The target was a response regulator from Ornithinimicrobium cryptoxanthini.

Target sequence: MDVRVLLVDDQPRYMQALASVVGETVGFTVVGQAGTGEECLRLAPTLRADLVLLDVNLPGLDGVEVARRLRGGDAPPVVVLLSTYDEEAGERFVVESGANAYVTKSAFAPELLTRMWARWSA

Starting minibinder sequence: MSEEELREAERRKELKMAVLRLFLKLFVIIPSNEELDRVFDKFEDGDPDPEELEEIIRKLKEIRAREEAQ

Here is the predicted structure of the unmutated complex.
Amino acid sequence: MDVRVLLVDDQPRYMQALASVVGETVGFTVVGQAGTGEECLRLAPTLRADLVLLDVNLPGLDGVEVARRLRGGDAPPVVVLLSTYDEEAGERFVVESGANAYVTKSAFAPELLTRMWARWSA
Amino acid sequence: MSEEELREAERRKELKMAVLRLFLKLFVIIPSNEELDRVFDKFEDGDPDPEELEEIIRKLKEIRAREEAQ
């Protein structure tokens, strides 16, 4: 069974590239894409997402608050925050939101999904 | 599928992933760029063969080098 991935980012070209990378990764399937935090909150339970790759910088409701709401529900998905901020800022975002991890966009790669899923979902 | 077809499919997949890695990095650095957008559209729409994929990789590396020099 593939990991069901919801992608959340408001930059269309980055989103297209990210969707292609995840879709080409064995064991992972993109089940949806959201351009805002509000859309993410609606789609995650509807699509039964296992993993949410969530940009911190979203129009309106920001990704840290979105992650907090996702993680505070019943049977929450794994939430991994993505942004261009440094790793120190990412650590604070994780603590504030309860997200499972933070990865800089520059460090994101398909091998990261396959190596880290077990750790993120533990 | 013949063994030759399998090898070509694997090579094409590896090159596609190399292209996608470059796009992921470049869309972070220069999120709005017409040249980059045109290369991406060609990649997505064109079903490029390995030689075309290698040309795209060279082009993307040129774009990256130009932007990093600024």

All structures and effects on binding described here were predicted by computation, not measured.

## Variant 1: M17I

Binder M17, in helix 1, lay against target E24 and P110. In the M17I variant, predicted recognition of the target was far poorer, and the starting design was kept. No reliable bound arrangement emerged. Isoleucine is shorter than methionine and branches next to the backbone, so it may have lacked the reach and flexibility this site needed.

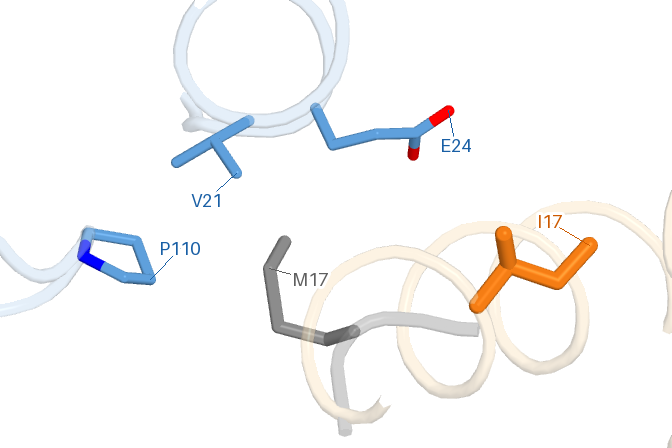
M17I overlaid on the earlier design's pose, with the old side chain in gray, the new one in orange, and target V21, E24 and P110 in blue. In every panel, a dashed line is a polar contact in that particular model; only those that persist from model to model count as bonds in the text.

## Variant 2: R21P/D41L

Both mutations replaced salt-bridging residues: binder R21 in helix 1 paired with target E111 and also touched P110, while binder D41 in helix 2 paired with target R13. Modelled binding after R21P/D41L deteriorated, and neither mutation was retained.

The proline rested on target A109 and P110, the leucine found no lasting partner, and binder K25 lost its hydrogen bond to the backbone of target S106. The missing charge pairs and proline's tendency to disrupt helices were both plausible causes.

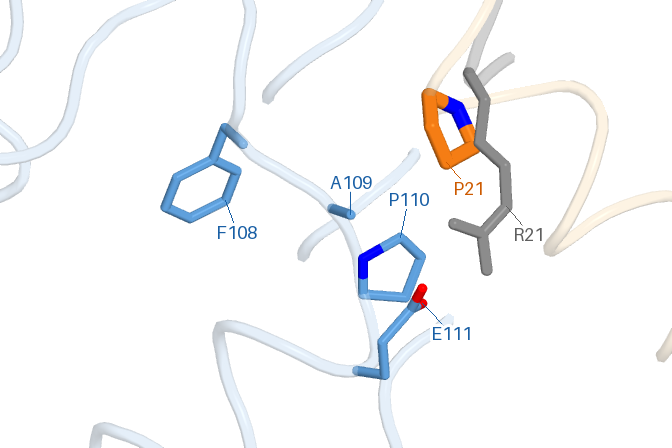
R21P with target F108, A109, P110 and E111.

## Variant 3: L20Q

Binder L20, in helix 1, sat against target S20 and V21. Following L20Q, the target was expected to be bound far more weakly than by the starting design, which stayed in place. The variant could not be placed on the target with confidence. A polar amide was probably a poor substitute for leucine against the hydrophobic side chain of target V21.

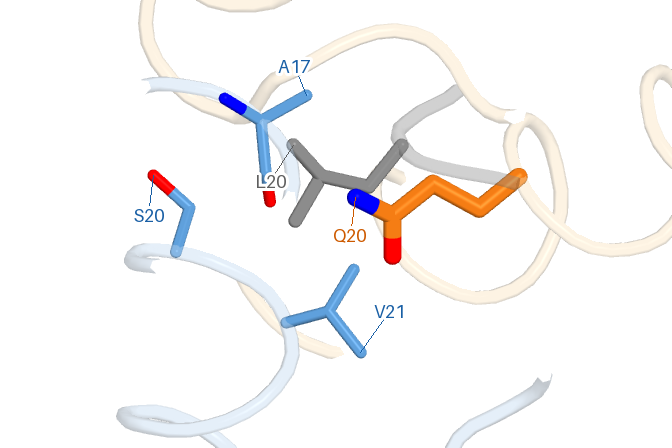
L20Q overlaid on the earlier design's pose, with target A17, S20 and V21.

## Variant 4: L20F/E44G

This variant enlarged binder L20, which contacted target S20 and V21, and removed the side chain of binder E44 in helix 2, which hydrogen-bonded to target S20. Computed recognition was much poorer, and the pair was dropped.

There was no dependable complex to inspect. Phenylalanine may have crowded the interface, or glycine may have loosened helix 2, but the two effects could not be separated.

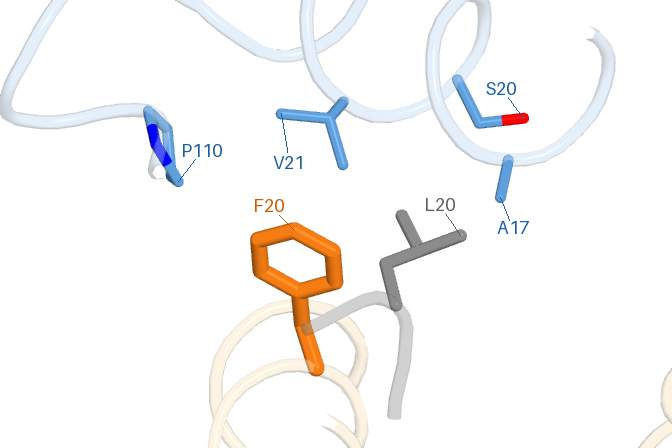
L20F superimposed on the earlier design's pose, with target A17, S20, V21 and P110.

## Variant 5: M17F/E44P

An aromatic ring replaced binder M17, which touched target E24 and P110, and proline replaced binder E44, the hydrogen-bond partner of target S20. Predicted binding after M17F/E44P deteriorated sharply, so the starting design remained the best so far.

The binding mode was uncertain. A rigid ring might have fitted poorly where methionine could bend, and proline, which lacks a backbone amide hydrogen, might have distorted helix 2.

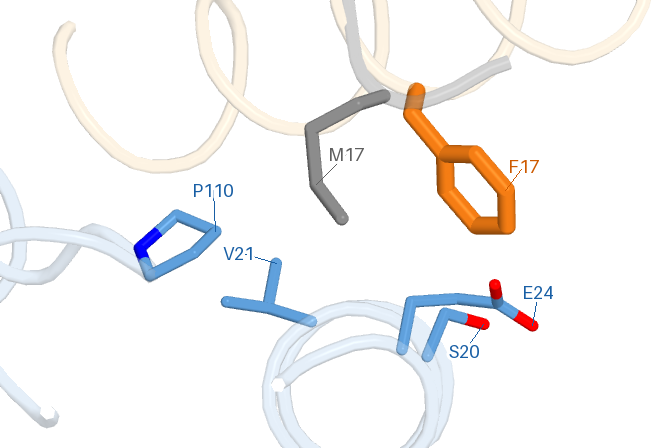
M17F with target S20, V21, E24 and P110.

## Variant 6: F27K

Binder F27, in helix 1, covered target R13, Y14 and A17. Following F27K, the target was predicted to be bound far less well, and the mutation was discarded. No convincing pose was found. Lysine gave up a broad nonpolar face and would have brought a positive charge near target R13, both likely to be unfavorable.

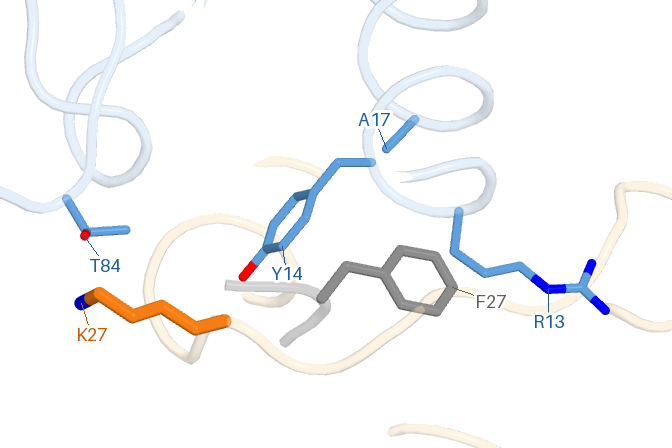
F27K with target R13, Y14, A17 and T84.

## Variant 7: L24F

Binder L24, in helix 1, nestled among target Y14, A17, L18, V21 and F108. In the L24F variant, modelled recognition was far poorer, and leucine was kept. The variant had no well-defined position on the target. Since phenylalanine is also hydrophobic, the likely problem was fitting a larger, flat ring into this pocket.

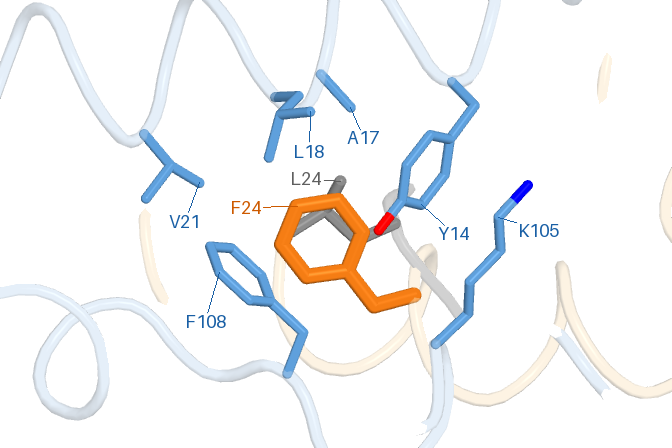
L24F with target Y14, A17, L18, V21, K105 and F108.

## Variant 8: D37F

Binder D37, in helix 2, lay against target R13 and formed a salt bridge with it. Predicted binding after D37F improved, and this variant became the best design so far.

The phenylalanine still contacted target R13, while binder V28 lost touch with target Y14 and binder E44 lost its hydrogen bond to target S20. An aromatic ring can cover arginine's aliphatic stem or stack on its charged end, which may have been worth more than a salt bridge competing with water.

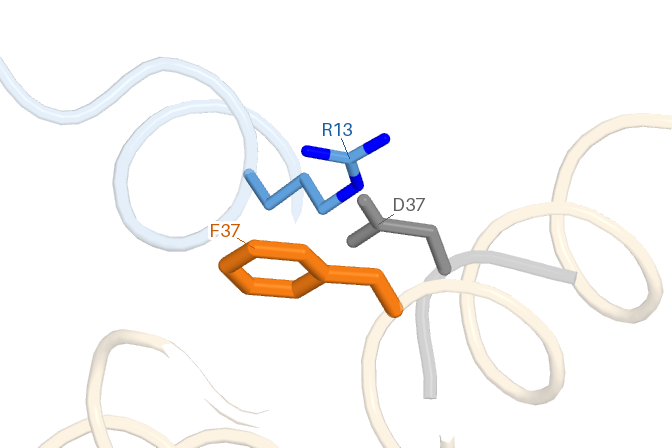
D37F with target R13.

## Variant 9: D41N/E44Q

Two acids in the D37F design became amides: binder D41, salt-bridged to target R13, and binder E44, now only grazing target Q16 and S20. Following D41N/E44Q, the target was expected to be bound much more weakly, and both mutations were set aside.

Binder Q44 hydrogen-bonded to target S20, but binder N41 made no persistent contact and binder F40 came away from target R13. A looser hold on that arginine may have contributed, although these modest changes did not fully explain so large a loss.

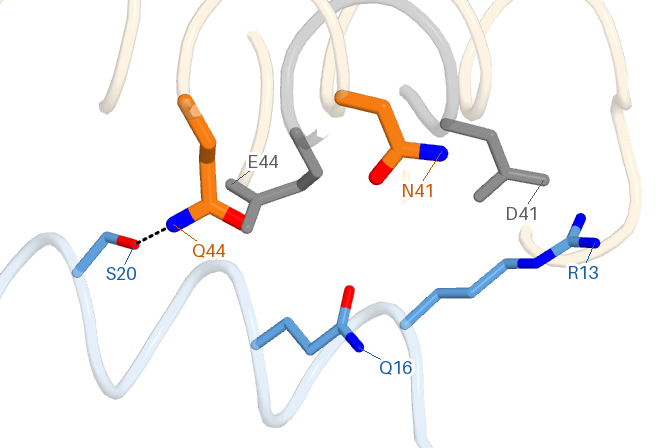
D41N/E44Q with target R13, Q16 and S20.

## Variant 10: K16R/E44F

Both positions were marginal contacts, with binder K16 in helix 1 brushing target E24 and binder E44 brushing target Q16 and S20. In the K16R/E44F variant, predicted recognition was better, making K16R/D37F/E44F the best design so far.

Binder R16 formed a salt bridge with target E24, and binder F44 settled onto target Q16 and S20. Binder V28 gained target S106, while binder M17, R21 and F27 lost their packing on target E24, P110 and Y14, respectively. Arginine's reach and phenylalanine's broad surface probably suited these outlying sites, but neither mutation was tested alone.

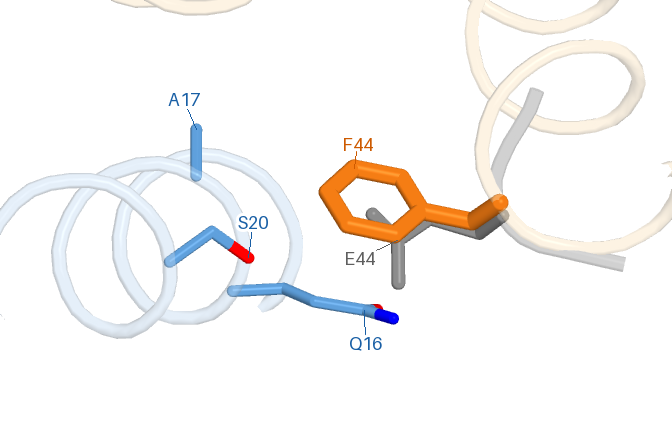
E44F with target Q16, A17 and S20.

## Variant 11: L24M/F27Y

Binder L24 occupied the pocket of target Y14, A17, L18, V21 and F108, and binder F27 now leaned on target R13. Computed binding after L24M/F27Y deteriorated, and the pair was not carried forward.

Methionine reached the same pocket residues. The tyrosine contacted target Q11 and Y14 instead of R13, hydrogen-bonding to Q11, and binder D41 gained a salt bridge to target R13. Immobilizing a flexible methionine or accommodating the new hydroxyl may have cost more than these polar contacts returned.

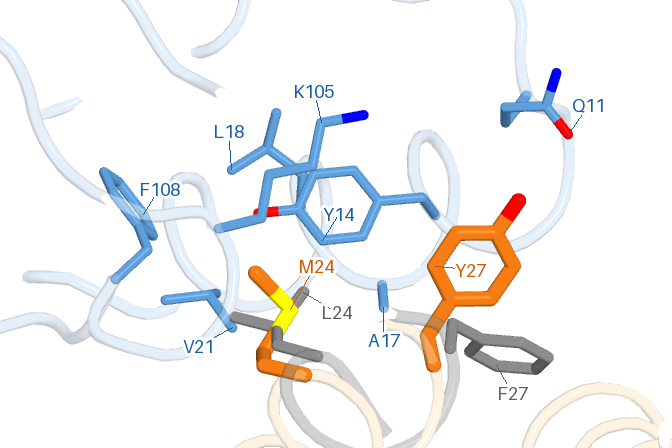
L24M/F27Y with target Q11, Y14, A17, L18, V21, K105 and F108.

## Variant 12: F27Q/F44T

Smaller polar residues replaced two binder rings, F27 on target R13 and F44 on target Q16 and S20. Following F27Q/F44T, the target was predicted to be bound far worse than by the best design so far, so both rings stayed.

The glutamine lay against target Y14 and hydrogen-bonded to its backbone, while the threonine scarcely reached target Q16. Binder F23 picked up target R13 and A17, but binder L24 lost target L18 and F108, and binder F40 lost target Q16. Removing both rings seemed to unseat the central leucine as well as reduce local packing.

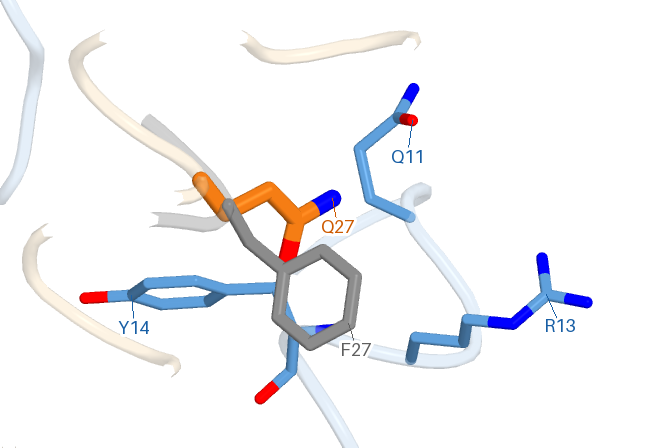
F27Q with target Q11, R13 and Y14.

## Variant 13: F27Y

This mutation added only a hydroxyl to binder F27, which rested on target R13. In the F27Y variant, modelled recognition was poorer, and phenylalanine was retained.

The tyrosine touched target Q11, R13 and Y14 and hydrogen-bonded to Q11, and binder D41 again paired with target R13. However, binder L24 drew away from target L18 and V21. Satisfying the hydroxyl may have shifted helix 1 unfavorably, although L24M/F27Y had kept those pocket contacts and also fallen short, so their loss was at most a partial explanation.

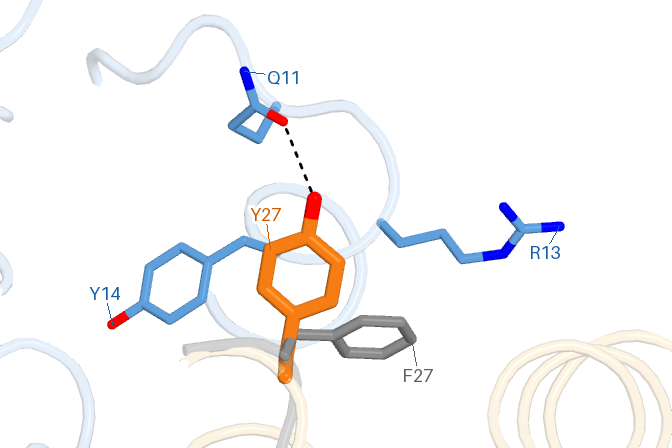
F27Y with target Q11, R13 and Y14.

## Variant 14: M17I

M17I recurred, this time in the K16R/D37F/E44F design, where binder M17 contacted target V21 and P110. Predicted binding deteriorated, and methionine was kept.

Isoleucine held on to target P110 alone, and binder L24 also lost target V21, while binder K13 gained a hydrogen bond to the backbone of target E24. The shorter, branched side chain again appeared to fit poorly. The setback was smaller than in the starting design, perhaps because the intervening mutations helped hold the binder in place.

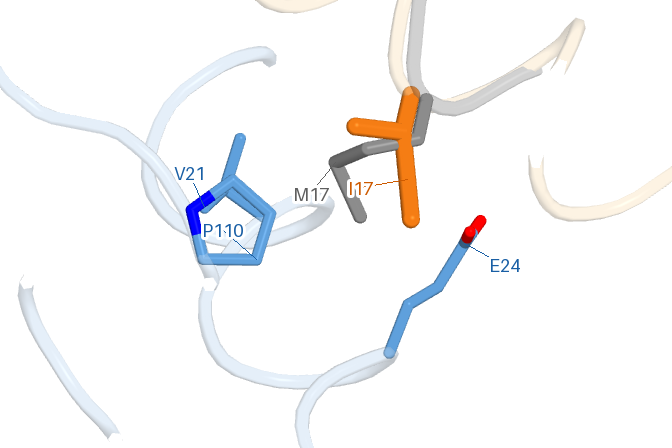
M17I with target V21, E24 and P110.

## Variant 15: R21A/F44L

Binder R21 formed a salt bridge with target E111, and binder F44 covered target Q16 and S20. Following R21A/F44L, the target was expected to be bound far more weakly, and the variant was abandoned.

The alanine had no stable contact, and the new leucine reached only target Q16. Despite some gains elsewhere, binder M17 lost target V21, and binder L24 lost target L18 and V21. The salt bridge, the ring or both may have braced the hydrophobic center from its edges.

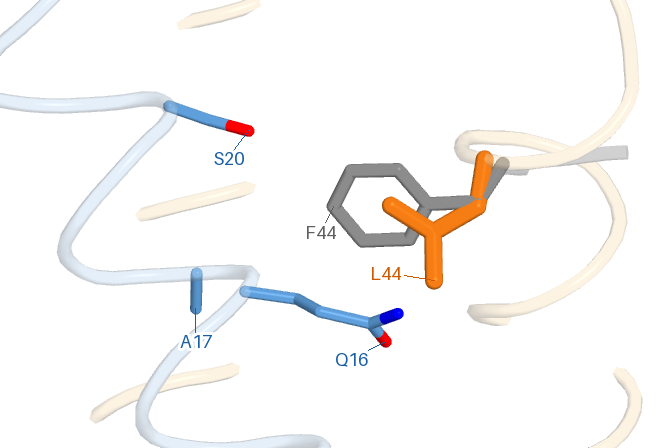
F44L with target Q16, A17 and S20.

## Variant 16: F40Y

Binder F40, in helix 2, lay across target R13 and Q16. In the F40Y variant, predicted recognition was intact, at about the same level, and the best design so far was left unchanged.

Tyrosine kept both contacts, and binder F27 regained target Y14. Beside these polar target side chains, the hydroxyl could probably stay solvated while the ring did the same job as before.

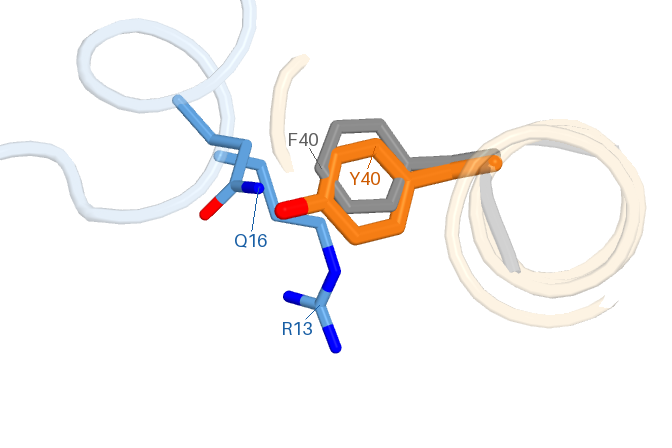
F40Y with target R13 and Q16.

## Variant 17: R16G/F37Q

Binder R16 was salt-bridged to target E24, and binder F37 rested against target R13. Computed binding after R16G/F37Q remained comparable, and the mutations were not adopted.

Glycine made no lasting contact, whereas glutamine still lay along target R13. Nearby packing rearranged, with binder M17 trading target P110 for E24, and binder R21 and F27 regaining target P110 and Y14, respectively. Unless the mutations offset each other, the salt bridge was dispensable, and position 37 may have needed only an uncharged side chain long enough to cover the arginine.

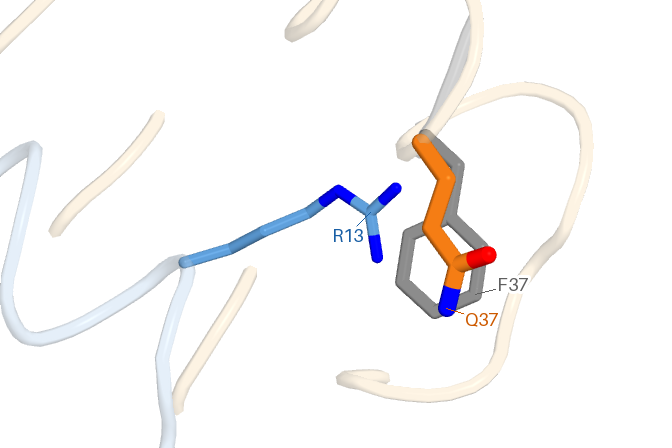
F37Q with target R13.

## The best design and what the target favored

The best design overall was K16R/D37F/E44F, which had a confidently modelled interface and was predicted to bind far better than the starting design.

Final sequence: MSEEELREAERRKELRMAVLRLFLKLFVIIPSNEELFRVFDKFFDGDPDPEELEEIIRKLKEIRAREEAQ

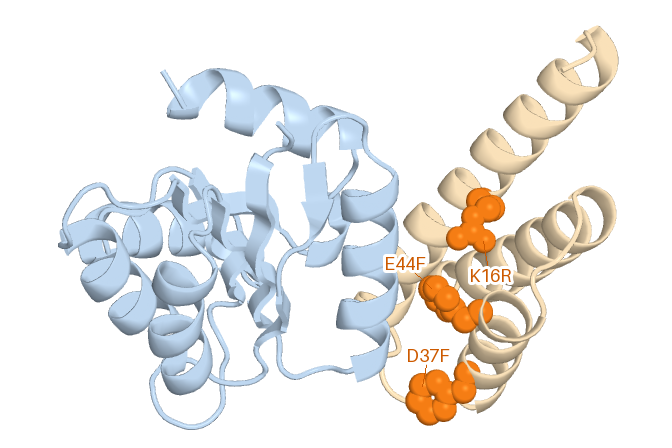
The whole final complex, with the target in pale blue, the binder in pale orange, and the side chains of K16R/D37F/E44F as orange spheres.

On binder helix 1, the predictions favored a closely fitted hydrophobic face. L24 filled the pocket of target Y14, A17, L18, V21 and F108, flanked by a flexible M17 on target V21 and P110, L20 on target A17, S20 and V21, and F27 on target R13. Binder R21, paired with target E111, seemed worth keeping, though it was never mutated alone. The salt bridge from binder R16 looked optional, and the contacts of binder K25 and V28 around target S106 went untested.

On helix 2, the predictions favored uncharged packing over target R13, Q16 and S20: phenylalanine or possibly glutamine at binder position 37, phenylalanine or tyrosine at 40, and, judging only from paired mutations, phenylalanine at 44.

They argued against isoleucine at binder position 17, glutamine at 20, phenylalanine at 24 and polar replacements at 27, even tyrosine. Paired mutations that introduced a helical proline or replaced binder D41 were also disfavored, and new hydrogen bonds did not rescue variants in which binder L24 lost part of its pocket.